The target is a DUF1653 domain-containing protein from Lishizhenia.

Target sequence: MEHKVKDFPQYRRLFNGKSYYKITSSSEFVELQQVGEKWFCYQIKAAQYFEILRLNDMLETSDLYLEIPAQEYLTIEQQIAD

Starting antibody Fv, numbered sequentially along each chain: VH: QVQLQESGPGLVKPSETLSLTCTVSGGSIISSRSAWGWIRQPPGKGLEWIGSIFFDGSTNYNPSLKSRVTISVDTSKNQFSLKMNSMTAADTAVYYCAREVLNPVSPRININDFMLFYWGQGTLVTVSS VL: QSALTQPPSVSGAPGQRVAISCTGSSANIGPDYEVHWYQQLPRTAPKLLIYGNDYRRSGVPDRFSGSQSGTSASLVITGLQPEDEADYFCQSTDRNTANVVFGTGTKVTVL

A model of the two together, with the target as the first chain:
């Protein structure tokens, strides 16, 4: 039981509502981060061990990174100006 | 959800080596790519971080304890362990294992900002003749 | 600094406000070095209460709040309840060593 097949994409919201995540693989995610009244989009390929740790935390700590429906993420993504 | 349970002896004689194990359930230490820590609390006193181990096997130790502490991982048993040499009465404490989680709101320049998010129940270790 | 400084105890009657200070140095508390708070009920393990200075963990009542200014942080409990009687610890990360640093702990007594 040392590795699993995981269904991607998976969607998370930080409990405080200030970040949304689309996890696209075991090493890649998109973060939508609220700063003030604006939302910013970051695409992360987890190459450094801190990025890998953070991606794992998103998958494993469900009372911090809440599981959400894809539509909740997409609603925020659509608010972001190009 | 990750669950943690400490195991090991409750009584250790002075000068002997303490050996504790934390068993992780609801995840895998290696496949989880997580950080794990040991913390202790002498009776009636505060919390003292002992050290941490990361999924790549690297460790970070409290400088005051570093010379006599080793933290290790056994992935075949889904466990991580604490070994502390040369125990004295001052080492009598409740020992906790914990899952370390990165602060999700940390400023990006502080990349080592960990929170102790899940804790074991703790195990009392008494050092006595 | 090997520990963050907290008052040993504070007390209040039910419904009152208590505040717990946590004082460190520029190496471990500041805009880039946030403070986390743990509640330890009698004979139990600590549990994370507040993270990133002022974010409540899921399930924590909004009568708990935190703040940070300079090299100090504060945990405030308003509307104090008997079940809030516990030990409270702050924690940060040392800027220079990346070591986890706990506060000395504060016992809250509900009168």

All structures and binding effects described here are computed, not measured.

## Mutant 1

Heavy F55L shrinks a ring that rests on target Tyr49, Ile52 and Leu53, and heavy P104W enlarges a proline lying against target Leu14, Leu64 and Tyr65. Predicted binding suffers relative to the starting design, which remains the running best. No reliable pose emerges. Tryptophan may be too bulky for the proline's site, but neither replacement is tested alone.

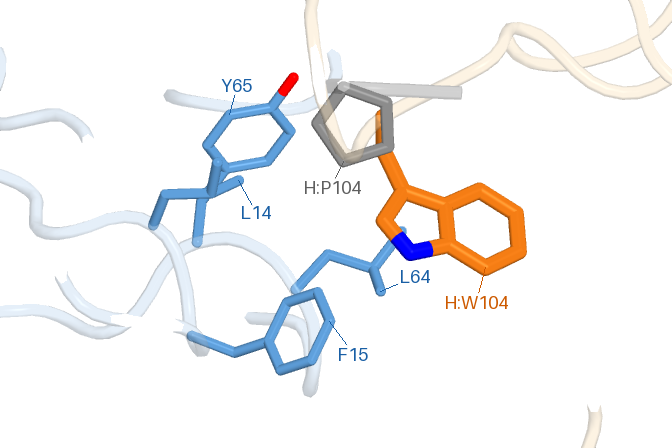
Heavy P104W beside target Leu14, Phe15, Leu64 and Tyr65, with the old side chain gray, the new orange and the target blue. These views use one predicted model apiece and draw its polar contacts as dashes; the text goes by what most predictions agree on, which may be fewer bonds.

## Mutant 2

Heavy D56N and N110D alter two residues with no steady target contact. Their effect is to boost predicted binding, and both are carried forward. Heavy Asn56 now meets target Tyr49, and heavy Asp110 meets target Phe50. These contacts may outweigh the loss of a backbone hydrogen bond between heavy Arg33 and target Asn56.

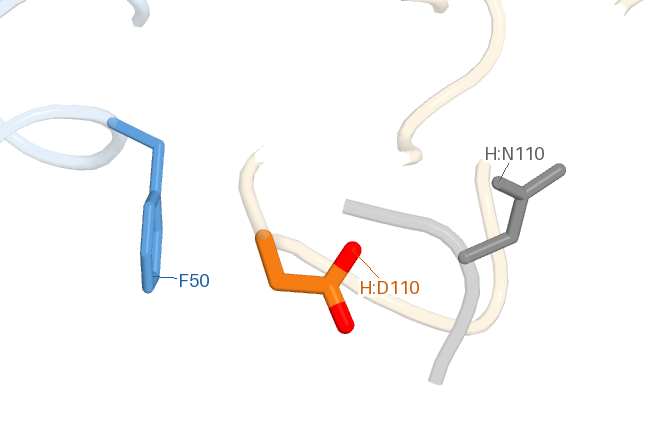
Heavy N110D near target Phe50, with the old binder laid onto the new pose.

## Mutant 3

Heavy R33I replaces an arginine touching target Ile52 and Asn56, while heavy N56V replaces the asparagine on target Tyr49. The mutant should bind far less tightly than the running best and is discarded. Its pose is uncertain, so contacts offer no explanation, though both sites trade polar groups for branched hydrocarbon.

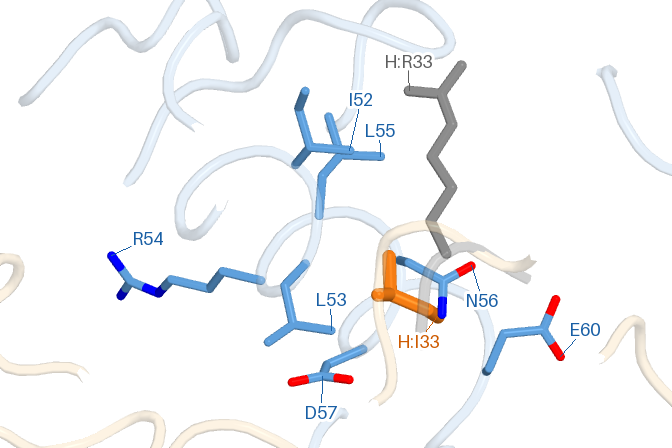
Heavy R33I, laid onto the earlier pose, near target Ile52 through Asp57 and Glu60.

## Mutant 4

Heavy N112P changes a residue currently without a steady partner, and light R57Y removes a salt bridge to target Asp63. Predicted binding improves, making this the running best. Heavy Pro112 settles on target Phe50 and light Tyr57 on target Phe15, while heavy Ile109 reaches target Ile44. Covering these nonpolar groups plausibly repays the lost salt bridge and lost hydrogen bonds to target Asn56.

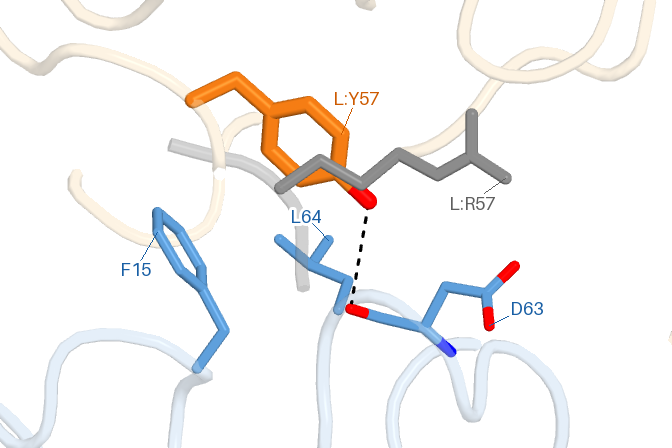
Light R57Y with target Phe15, Asp63 and Leu64.

## Mutant 5

Heavy P104G removes the ring against target Leu14, Leu64 and Tyr65. Heavy Y118H replaces a tyrosine that touches target Thr61 and hydrogen-bonds to Asp63. Together they sharply reduce predicted binding and are dropped. No dependable pose results. Glycine may both loosen the loop and vacate a hydrophobic patch, although the histidine could contribute.

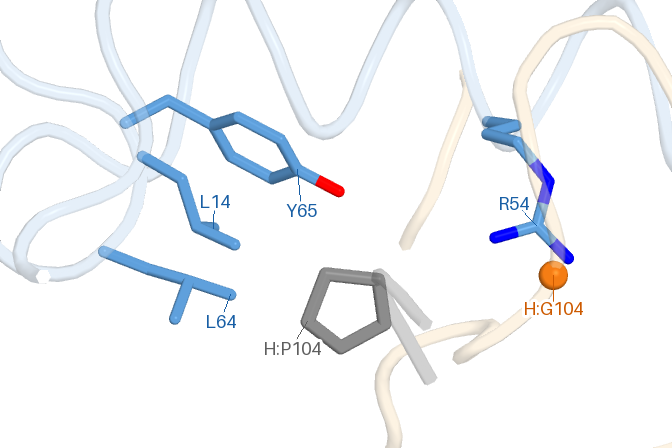
Heavy P104G, laid onto the earlier pose, with target Leu14, Arg54, Leu64 and Tyr65.

## Mutant 6

Heavy I109S replaces an isoleucine against target Ile44, Glu51 and Arg54, and heavy F117H a ring against target Thr61, Asp63 and Leu64. This mutant is expected to bind much less tightly and is set aside. Heavy Ser109 hydrogen-bonds to target Glu51 and heavy His117 to target Asp63, but most of the old packing disappears. New hydrogen bonds, which must compete with water, apparently cannot compensate.

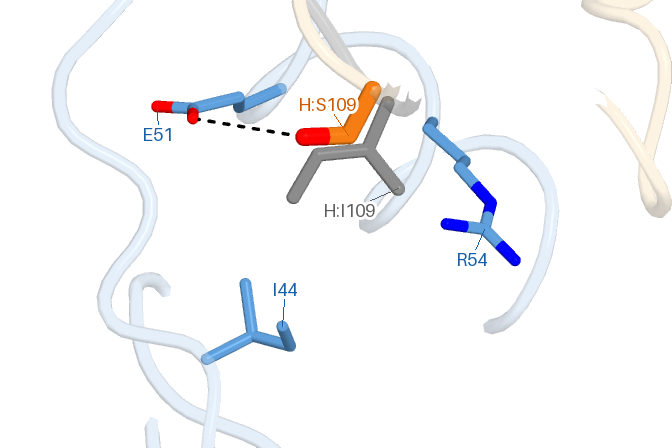
Heavy I109S with target Ile44, Glu51 and Arg54.

## Mutant 7

Heavy R99Q replaces an arginine hydrogen-bonded to target Thr61 and the Glu60 backbone. Heavy F117V shrinks the residue covering target Thr61, Asp63 and Leu64. Computed binding suffers badly, so the running best stands. The pose is unresolved, but both shorter side chains may fail to reach their partners.

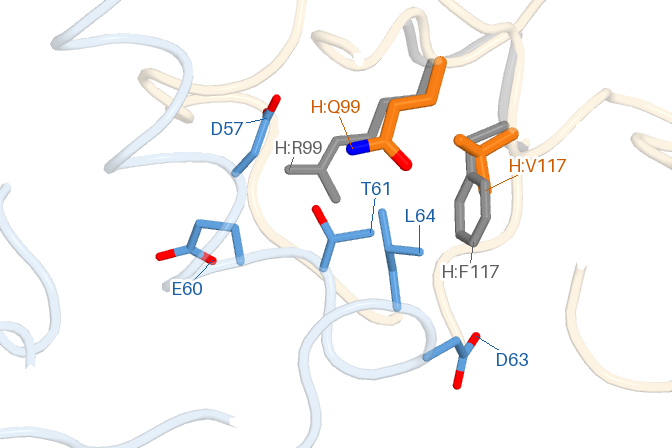
Heavy R99Q and F117V, laid onto the earlier pose, with target Asp57, Glu60, Thr61, Asp63 and Leu64.

## Mutant 8

Heavy A35L enlarges an alanine that grazes target Leu53, and light Y57K replaces the ring on target Phe15. The pair greatly reduces predicted binding and is rejected. Without a trustworthy pose, crowding by leucine and loss of aromatic packing both remain possible causes.

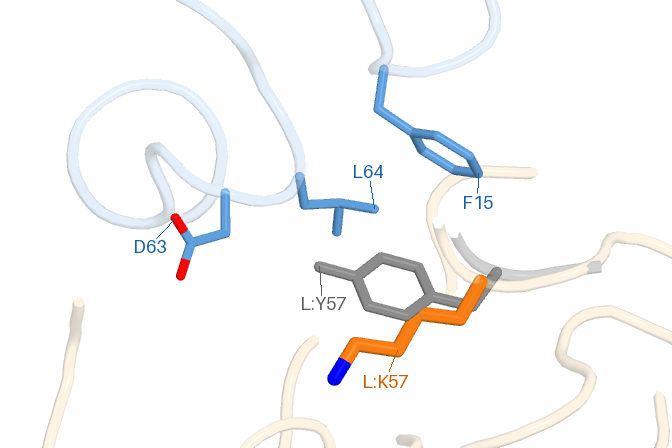
Light Y57K, laid onto the earlier pose, with target Phe15, Asp63 and Leu64.

## Mutant 9

Heavy F117Y adds a hydroxyl to the ring on target Thr61, Asp63 and Leu64, while light R56K changes a residue just brushing target Phe15. The mutant should bind less tightly than the running best and is not kept. Heavy Tyr117 retains the packing, and both it and light Tyr57 hydrogen-bond to target Asp63. However, light Tyr57 leaves target Phe15 and light Tyr51 loses its bond to target Asn16, probably a poor exchange.

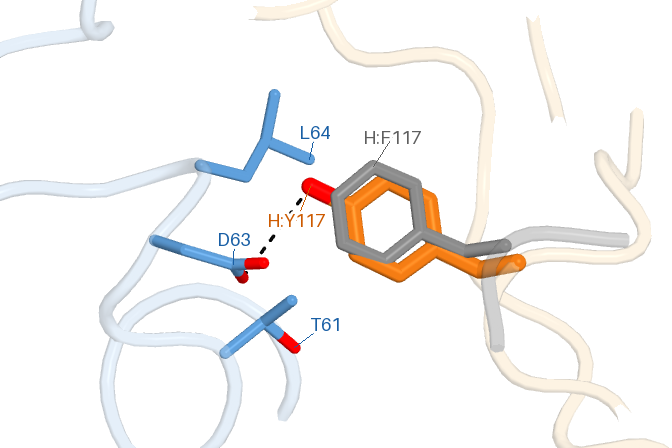
Heavy F117Y with target Thr61, Asp63 and Leu64.

## Mutant 10

Heavy F54R and F55G remove two rings from target Tyr49, the second of which also touches target Leu53. Predicted binding improves greatly, and this becomes the running best. Heavy Arg54 only skims those residues, heavy Gly55 has no steady partner, and heavy Asn56 leaves target Tyr49. The contacts do not explain the gain, though a less crowded CDR-H2 might let other loops sit better.

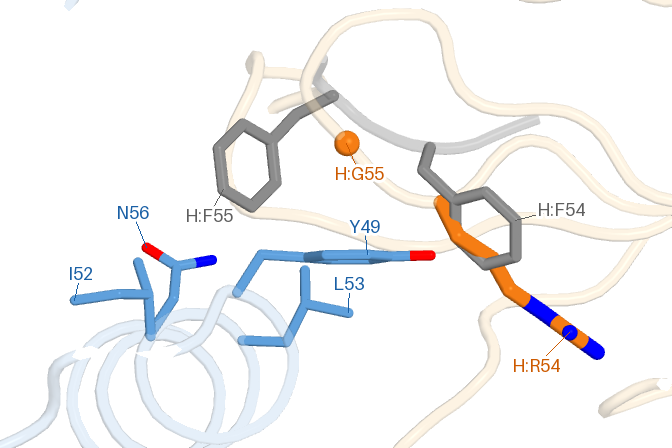
Heavy F54R and F55G with target Tyr49, Ile52, Leu53 and Asn56.

## Mutant 11

Heavy S58G trims a residue in marginal contact with target Tyr49, and heavy I111A one that grazes target Phe50 and Arg54. They leave predicted binding about as it was, and the running best is unchanged. Heavy Gly58 makes no steady contact, while heavy Ala111 still brushes target Arg54. Both positions appear peripheral.

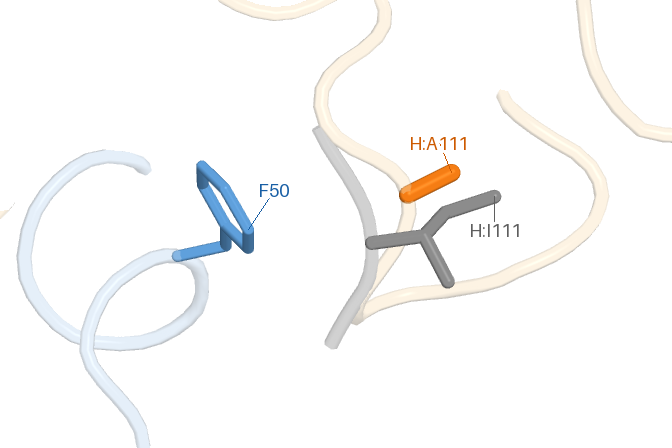
Heavy I111A near target Phe50.

## Mutant 12

Heavy L102R replaces a leucine that lies against target Phe50, Leu53 and Arg54 and bonds through its backbone to Asp57. Heavy F117Y again alters the ring on target Thr61, Asp63 and Leu64. The mutant is expected to bind less tightly and is dropped. Both residues keep their contacts and add a hydrogen bond, but heavy Pro104 loses target Leu64. A positive charge beside target Arg54 may be unfavorable, although F117Y has now appeared in two setbacks.

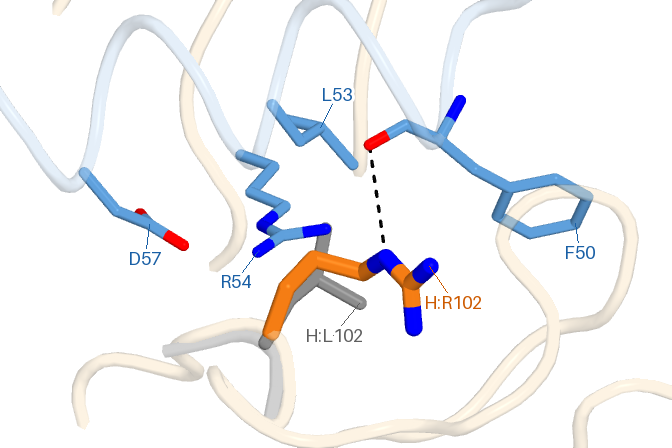
Heavy L102R with target Phe50, Leu53, Arg54 and Asp57.

## Mutant 13

Heavy S34L enlarges a serine that scarcely reaches target Leu53 and Asn56, and heavy L102I reshapes the leucine on target Phe50, Leu53 and Arg54. Modelled binding improves, and both replacements join the running best. Heavy Ile102 preserves that packing and the backbone bond to target Asp57. Heavy Leu34 now lies against target Asn56 and Glu60, and heavy Ala35 against target Leu53, so fuller coverage of this helix is a likely reason.

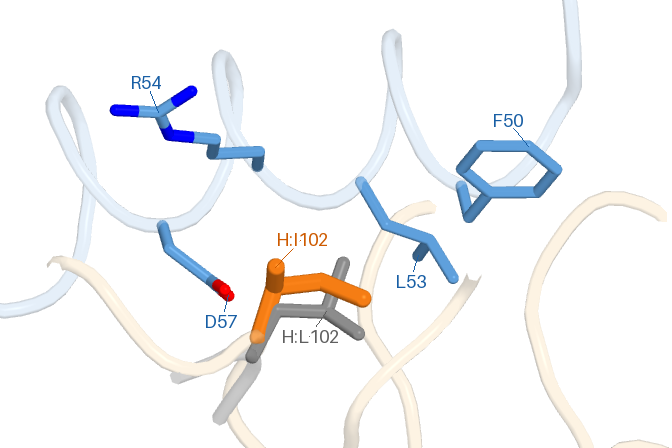
Heavy L102I with target Phe50, Leu53, Arg54 and Asp57.

## Mutant 14

Heavy R99N removes an arginine now forming a salt bridge with target Asp57 and a hydrogen bond with Thr61. Light S58P changes a serine on target Phe15. The effect is to reduce predicted binding, and neither is retained. Light Pro58 keeps its contact, but heavy Asn99 hardly reaches target Thr61, suggesting that the arginine's charge and length matter.

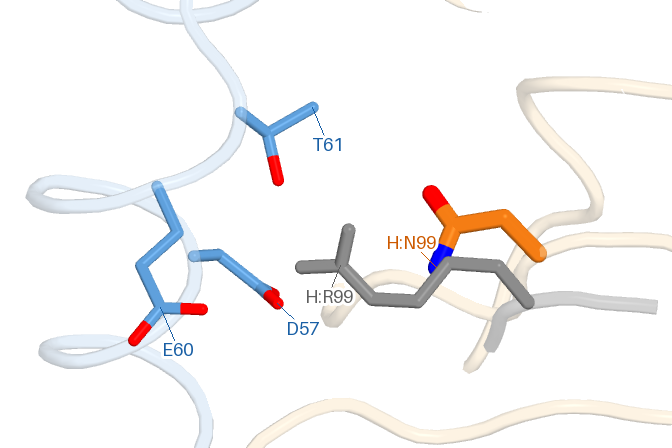
Heavy R99N with target Asp57, Glu60 and Thr61.

## Mutant 15

Heavy R33L replaces an arginine held against target Asn56 by packing and a backbone hydrogen bond. Heavy P104M replaces the proline on target Leu14, Leu64 and Tyr65. The mutant should bind far less tightly and is discarded. As with the other replacements of this proline, no reliable pose emerges. Its compact, rigid ring may be needed, though a second change accompanies each test.

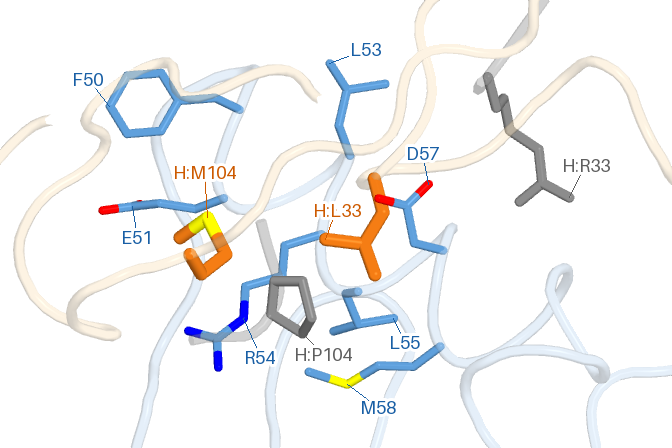
Heavy R33L and P104M, laid onto the earlier pose, with target residues including Phe50, Leu53, Arg54 and Asp57.

## Mutant 16

Heavy I109F and F114W enlarge residues resting on target Ile44 and Leu53, respectively. Predicted binding suffers, and the running best stands. Both keep their partners, and heavy Phe109 adds target Arg54. Yet heavy Ile102 loses target Phe50 and Leu53, and heavy Ala35 also loses the latter, so the larger rings may prop their neighbors away from the helix.

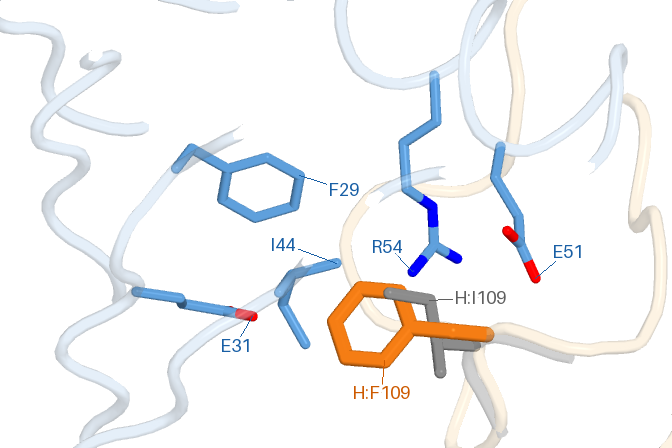
Heavy I109F with target Phe29, Glu31, Ile44, Glu51 and Arg54.

## Mutant 17

Heavy R33I replaces the arginine on target Asn56, and light S58R the serine on target Phe15. Together they reduce computed binding severely and are rejected. The pose shifts, with heavy Ile33 meeting target Asp57 and Tyr65 and light Arg58 finding no steady partner. Contacts lost at heavy Ala35, Arg99 and Pro104 suggest that the new placement fits less well.

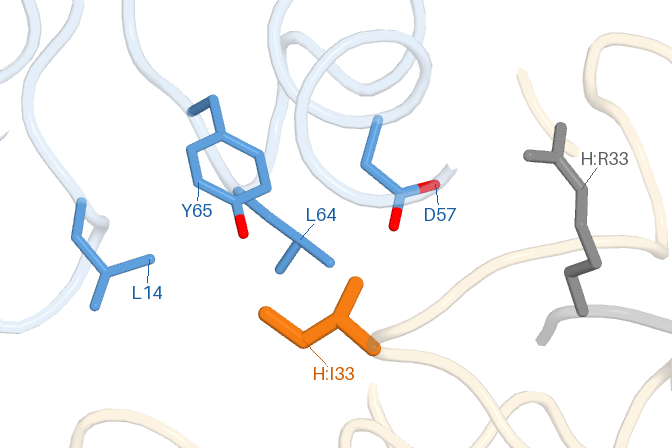
Heavy R33I near target Leu14, Asp57, Leu64 and Tyr65, with the old binder laid onto the new pose.

## Mutant 18

Heavy L34N replaces the leucine on target Asn56 and Glu60. Light Y51Q replaces a framework tyrosine that touches target Phe15 and hydrogen-bonds to Asn16. The mutant is predicted to bind less tightly and is not kept. Heavy Asn34 makes only glancing contacts and light Gln51 no steady ones. Light Tyr57 and Ser58 also leave target Phe15, hinting that light Tyr51 supports this cluster.

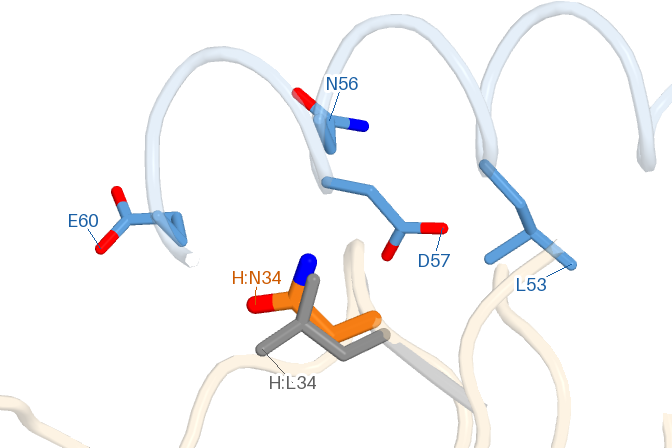
Heavy L34N with target Leu53, Asn56, Asp57 and Glu60.

## The resulting design

The best design overall is mutant 13, predicted to bind far better than the start. It carries heavy S34L, F54R, F55G, D56N, L102I, N110D and N112P, with light R57Y.

Final sequence: VH: QVQLQESGPGLVKPSETLSLTCTVSGGSIISSRLAWGWIRQPPGKGLEWIGSIRGNGSTNYNPSLKSRVTISVDTSKNQFSLKMNSMTAADTAVYYCAREVINPVSPRIDIPDFMLFYWGQGTLVTVSS VL: QSALTQPPSVSGAPGQRVAISCTGSSANIGPDYEVHWYQQLPRTAPKLLIYGNDYRYSGVPDRFSGSQSGTSASLVITGLQPEDEADYFCQSTDRNTANVVFGTGTKVTVL

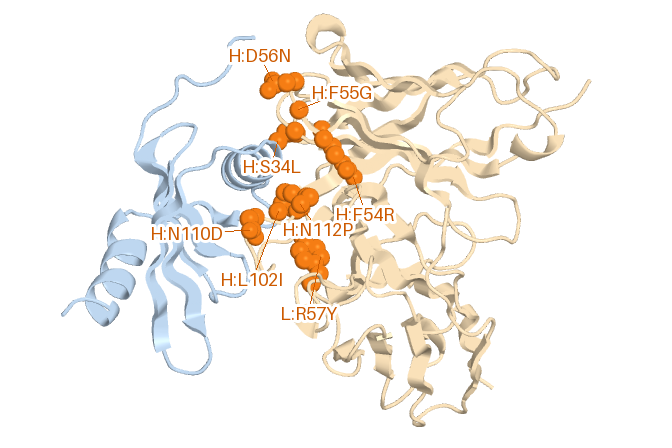
The final complex, with the target pale blue, the binder pale orange and side chains that differ from the start as orange spheres.

The predictions favor moderately sized nonpolar side chains along the target helix, with heavy Ile102, Pro112, Phe114 and Ala35 around target Phe50 and Leu53, and heavy Leu34 on target Asn56 and Glu60. Elsewhere they favor heavy Pro104 against target Leu14, Leu64 and Tyr65, heavy Phe117 over target Thr61, Asp63 and Leu64, and heavy Ile109 on target Ile44. Arginine is preferred at heavy 99, opposite target Asp57, and at heavy 33, beside target Asn56. Light Tyr51, Tyr57 and the small Ser58 suit target Phe15.

The predictions disfavor the original pair of rings at heavy 54 and 55, added bulk beside the helix, and polar replacements at packing positions, even when these add hydrogen bonds. Because every mutant carries two replacements, each single-position preference remains an inference.